The target is tRNA threonylcarbamoyladenosine biosynthesis protein TsaE.

Target sequence: MEAPHDPSPPPPPPGQLPTPRPAATAARTVTVETADQMRELGRRLAAVLRAGDLVLLTGELGAGKTTLTRGLGAGLAVRGDVTSPTFVIARVHPPLGEGPPLVHVDAYRLGGGLEEMEDLDLDVSLPESVVVVEWGEGRVEELTEDRLHVVIERASGDATGPGVDERVVRLTGVGPRWVGAELPTL

Starting minibinder sequence: MSDEEVFVAFVTAYWEYQRAGGRESEKTFRRRFLEAFREIERELGPGIPPAEMMEELRRRLLQ

All structures and binding effects described here are computed estimates that still await experimental confirmation.

In the first step, W15Q+P50K yields a binder predicted to grip the target far less firmly than the starting design. Binder Trp15 originally hydrogen-bonds to the target's Gly52 backbone and rests against Leu126 and Pro127, while binder Pro50 meets target Glu142. The variant cannot be placed reliably, so its contacts are unknown. The starting sequence remains the working design.

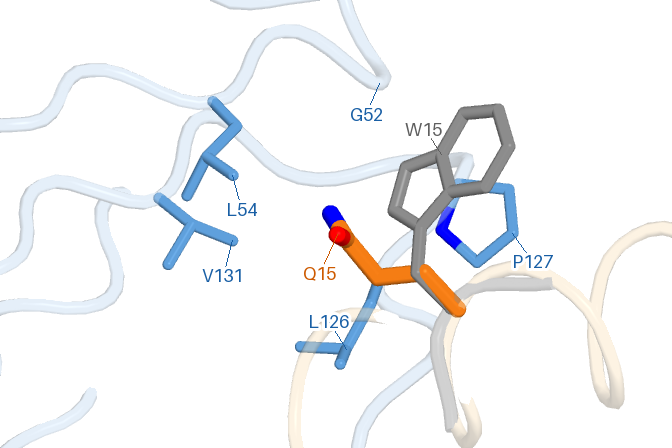
W15Q, overlaid on the earlier pose, with the old side chain gray, the new one orange, and target residues including Gly52, Leu126 and Pro127 blue. Only one of the repeated predictions is pictured each time, with dashes for its possible hydrogen bonds; the discussion ignores those that don't recur across predictions.

Should the binder carry E26A, its affinity is expected to hold roughly steady. Alanine removes a negative charge from helix 2 near target Asp123 and bonds to that residue through its backbone, but loses touch with target Leu120. These effects may cancel, and the mutation is not kept.

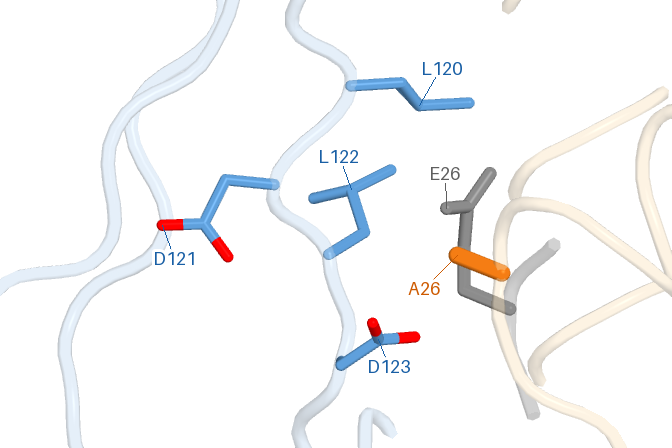
E26A beside target Leu120, Asp121, Leu122 and Asp123.

For the F7V+Y14W variant, predicted affinity improves. On helix 1, the smaller Val7 gives up target Ile89, Val105, Met117 and Leu120, settling against Ala107 and Leu110. Binder Trp14 preserves the contact with target Leu126 and adds a hydrogen bond to the Leu122 backbone, plausibly through its indole NH. Neither mutation can be credited alone, and both enter the working design.

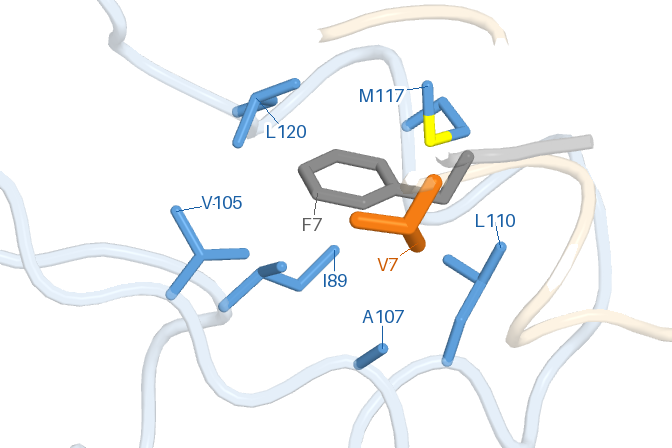
F7V among target Ile89, Val105, Ala107, Leu110, Met117 and Leu120.

E4T+Q18W gives a much weaker modelled grip than the working design and is dropped. Binder Thr4 loses glutamate's hydrogen bond to the target's Gly136 backbone. Binder Trp18 still touches target Pro127 but forfeits glutamine's bonds to the Val124 and Leu126 backbone. Losing polar anchors at both ends of helix 1 may explain the cost.

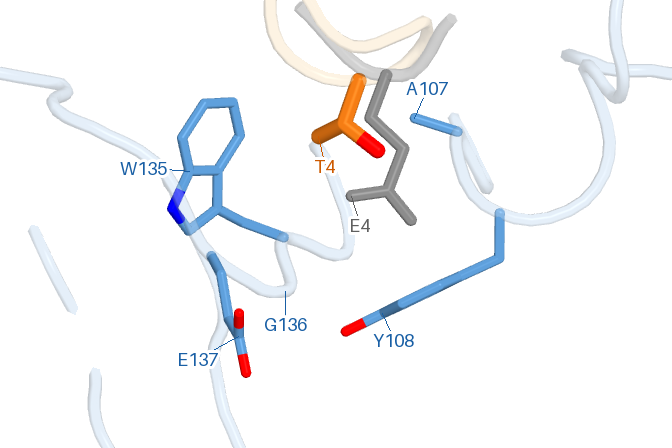
E4T near target Ala107, Tyr108, Trp135 and Gly136.

With E5F+Q18N, affinity is predicted to fall. Binder position 5 trades a hydrogen bond to the target's Arg139 backbone for contact with Trp135. Binder Asn18 retains an amide but, one methylene shorter, apparently cannot reach the backbone of target Val124 and Leu126. The pair is set aside.

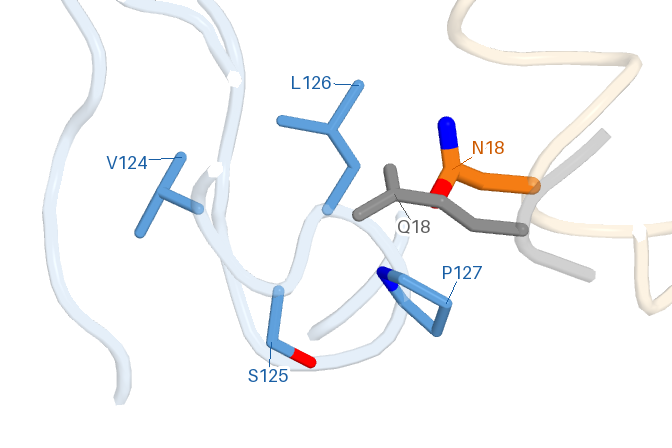
Q18N beside the target loop from Val124 to Pro127.

For E4Y+V7Y, computed affinity declines, leaving the working design unchanged. Binder Tyr4 lies against target Ala107, Trp135 and Glu137 without the Gly136 bond. Binder Tyr7 recovers the hydrophobic contacts that phenylalanine once made. Broader contact is evidently insufficient, perhaps because burying a hydroxyl among nonpolar groups is costly.

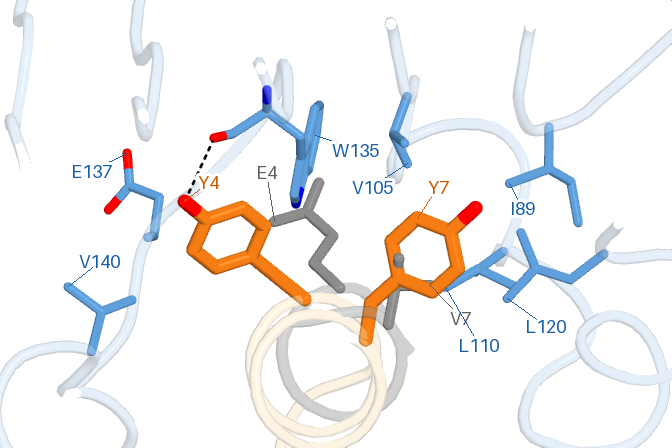
E4Y+V7Y with target Ile89, Val105, Leu110, Trp135 and Glu137.

E26K+F37Y yields a binder expected to hold the target far less firmly. Binder Lys26 replaces a like-charge encounter with salt bridges to target Asp121 and Asp123, and binder Tyr37 meets target Leu114 as phenylalanine did. These local contacts do not explain the drop, although binder Glu5 and Gln18 lose bonds to the target backbone. Neither mutation is retained.

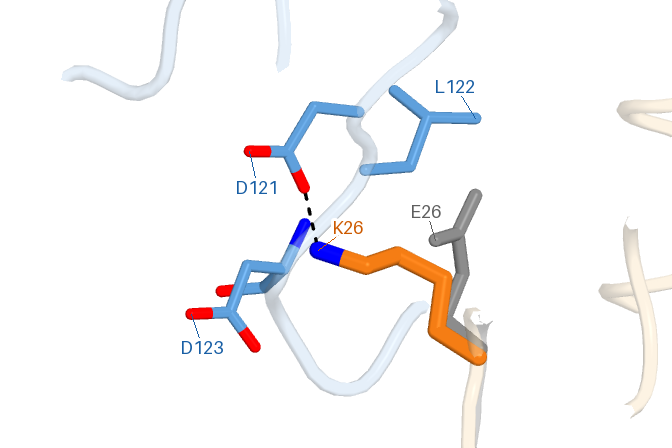
E26K near target Asp121, Leu122 and Asp123, with the old binder overlaid on the new pose.

Should the binder carry Q18M+R30V, its predicted affinity falls steeply. Binder Met18 still touches target Leu126 and Pro127, and binder Val30 touches target Met117 and Glu118. Neither side chain replaces the hydrogen bonds that glutamine and arginine made to the target backbone, which suggests that these stretches need polar partners. The step is discarded.

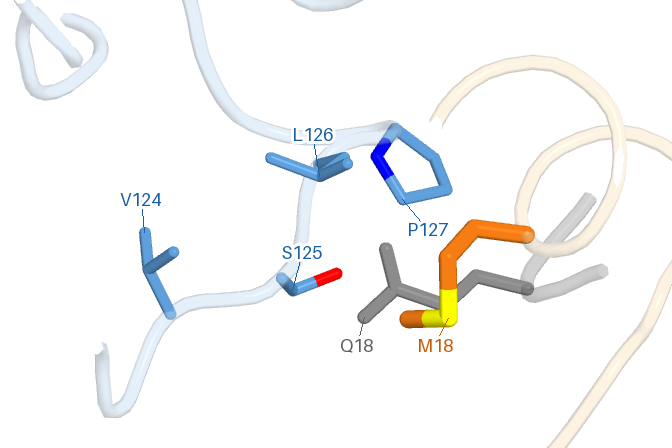
Q18M beside target Val124, Ser125, Leu126 and Pro127.

For the T12I variant, modelled affinity improves. Binder Thr12 contacts only target Thr144 in the working design, whereas isoleucine also reaches Leu143. It keeps the branched shape while replacing a hydroxyl with a larger nonpolar group, probably a better match for the leucine. T12I joins the working design.

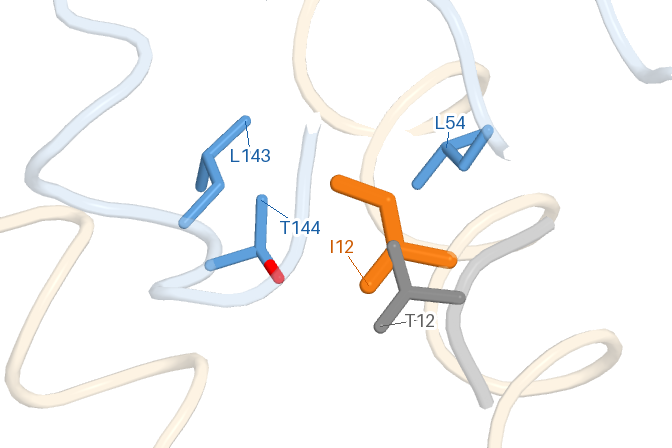
T12I with target Leu54, Leu143 and Thr144.

V8F+E55S produces a looser predicted grip and is not adopted. Binder Val8 sits against target Val133, Trp135 and Leu143, and phenylalanine extends to Leu54, Leu56, Val140 and Thr144. Binder Trp15 meanwhile loses target Leu54 and Asp146, so the new ring may crowd it. Binder position 55 makes no lasting target contact in either form.

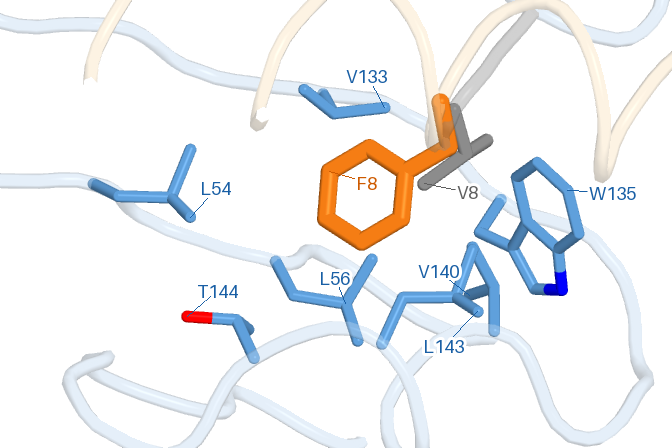
V8F among target Leu54, Leu56, Val133, Trp135 and Leu143.

With W14K+R30Y, affinity is expected to fall. Binder Lys14 preserves the bond to target Leu122 and the contact with Leu126, though without a broad aromatic face. Binder Tyr30 bonds to the target's Leu114 backbone instead of those of Met117, Glu118 and Leu120. A hydroxyl may substitute poorly for arginine's branched hydrogen-bond donor, but either mutation could be responsible, and both are left behind.

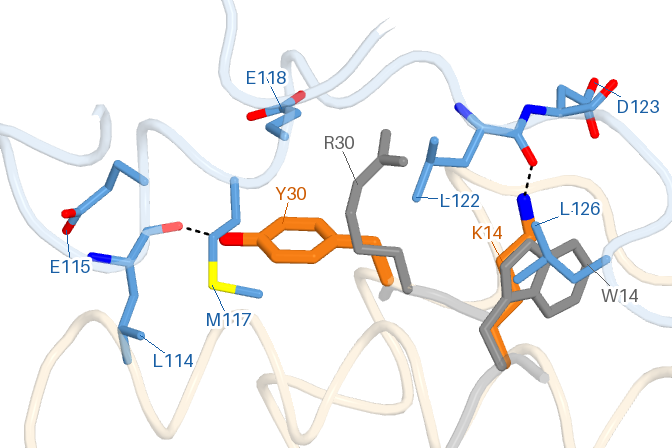
W14K+R30Y with target Leu114, Met117, Glu118, Leu122 and Leu126.

For E4L, computed affinity declines. Leucine keeps the contacts of binder Glu4 with target Ala107 and Trp135 and adds Leu110. Glutamate shows no Gly136 bond in the current working design, so the contacts offer no clear explanation. Glu4 stays.

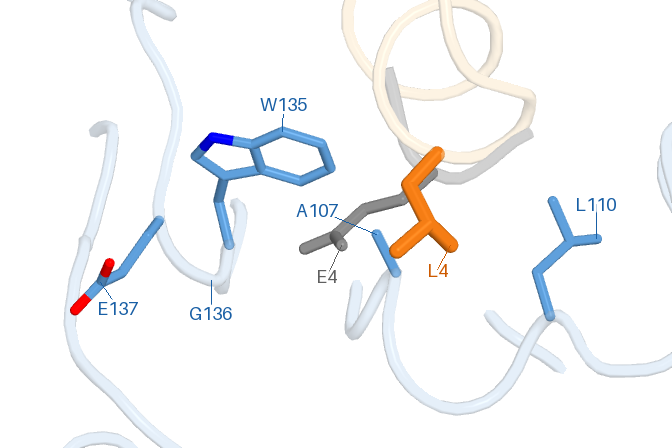
E4L near target Ala107, Leu110 and Trp135.

R19H+E26K yields a binder predicted to grip about as firmly as the working design. Binder His19 keeps arginine's contact with target Pro127 and bonds to the Gly52 backbone. Binder Lys26 exchanges a like-charge approach to target Asp121 for a salt bridge with Asp123 and a bond to the Leu120 backbone. Binder Arg30 loses its own bond there, possibly offsetting the gains, and the pair is not kept.

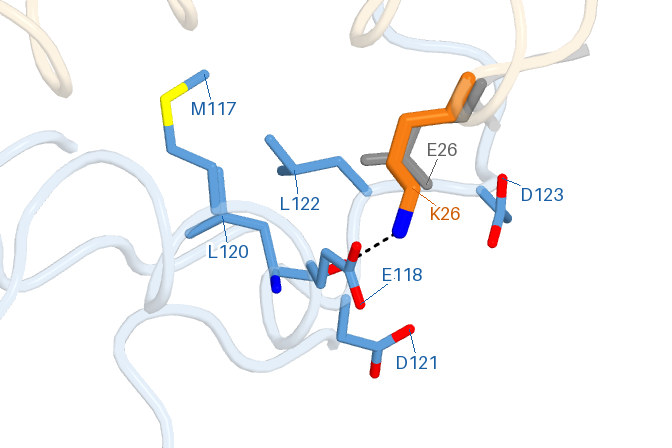
E26K with target Met117, Glu118 and Leu120 through Asp123.

Should the binder carry R19K+P50Y, its modelled affinity holds about steady. Binder Lys19 stays beside target Pro127 and adds a salt bridge to Asp146. On helix 3, Tyr50 keeps proline's contact with target Glu142, reaches Leu143 and hydrogen-bonds to Arg139. The new polar pairings may only repay the cost of displacing water. The working design stands.

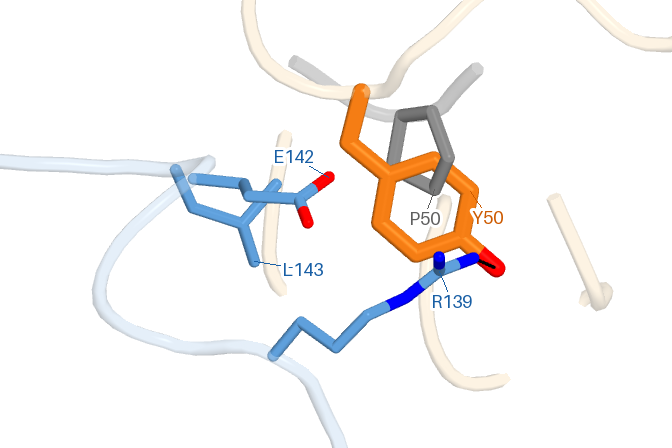
P50Y beside target Arg139, Glu142 and Leu143.

For Q18F, predicted affinity declines. Phenylalanine covers target Leu126 and Pro127 as binder Gln18 does, but its ring cannot reproduce the bonds to the target's Val124 and Leu126 backbone. This step isolates the position and supports the inference that the amide matters, so glutamine remains.

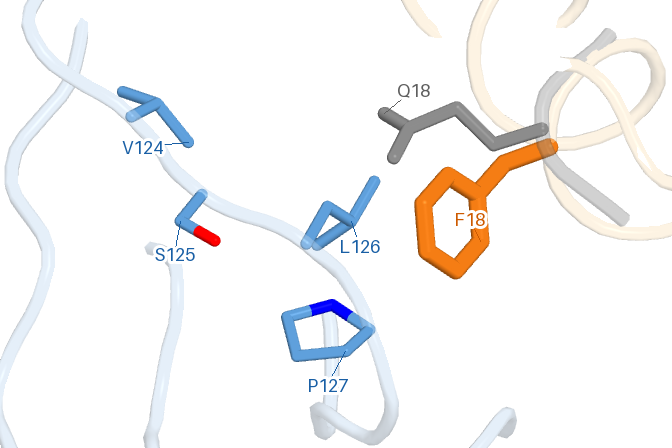
Q18F against the target loop from Val124 to Pro127.

V11I+E26K gives a weaker computed grip and is rejected. Binder Val11 rests on target Val105 and Val133, whereas the larger isoleucine only grazes these and nearby residues, suggesting a poorer fit. Binder Lys26 bonds to the target's Leu120 backbone but loses contact with Asp123 and forms no salt bridge. Binder Trp14 and Gln18 also lose bonds to target Leu122 and Val124, respectively.

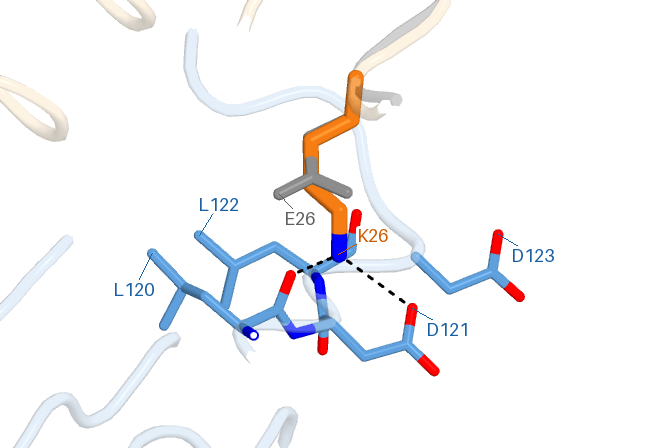
E26K beside target Leu120, Asp121, Leu122 and Asp123.

With E26A+L44Y, affinity is predicted to rise. Binder Ala26 retains contact with target Leu122 and Asp123 while removing a negative charge near Asp121. Binder position 44 has no persistent target contact before or after. Relief of repulsion is plausible, but E26A alone was neutral in the starting design, so Tyr44 or the intervening mutations may contribute. Both mutations are carried forward.

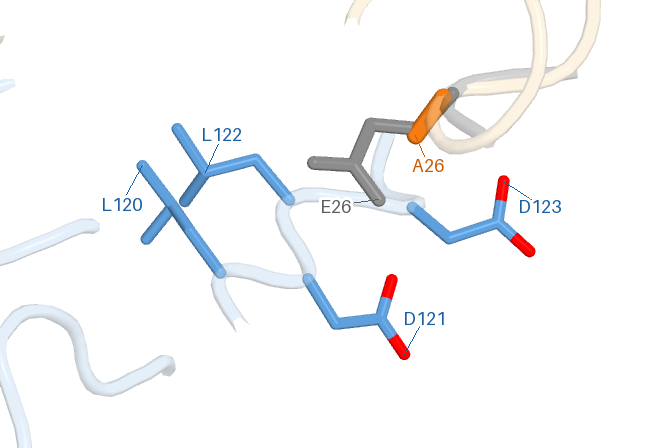
E26A next to the target loop from Leu120 to Asp123.

The best design overall is F7V+T12I+Y14W+E26A+L44Y, which has a confidently modelled interface and is predicted to bind far more strongly than the start.

Final sequence: MSDEEVVVAFVIAWWEYQRAGGRESAKTFRRRFLEAFREIEREYGPGIPPAEMMEELRRRLLQ

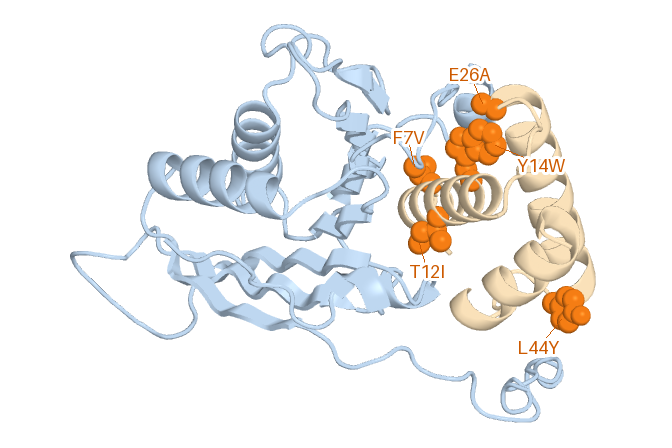
The final complex, with the target pale blue, the binder pale orange and the side chains that differ from the start as orange spheres.

The predictions favor a binder that lays compact nonpolar side chains on TsaE's hydrophobic surface and hydrogen-bonds to the surrounding backbone. On helix 1, Val7, Val8 and Val11 cover target Val105, Ala107, Leu110, Val133 and Trp135, while isoleucine is preferred to threonine at binder position 12, beside target Thr144. Binder Trp14 and Trp15 combine aromatic contact with bonds to target Leu122 and Gly52. Binder position 18 appears to need glutamine's amide and reach, and position 30 suits an arginine bonding to the backbone of target Met117, Glu118 and Leu120. Glutamate is favored at binder position 4, and a small neutral residue fits at 26, where no lysine variant brings a gain.

The predictions argue against trading backbone hydrogen bonds for nonpolar contact and against enlarging binder positions 7, 8 and 11. Only the preferences at positions 4, 12 and 18 are demonstrated by single mutations, so the others are more tentative.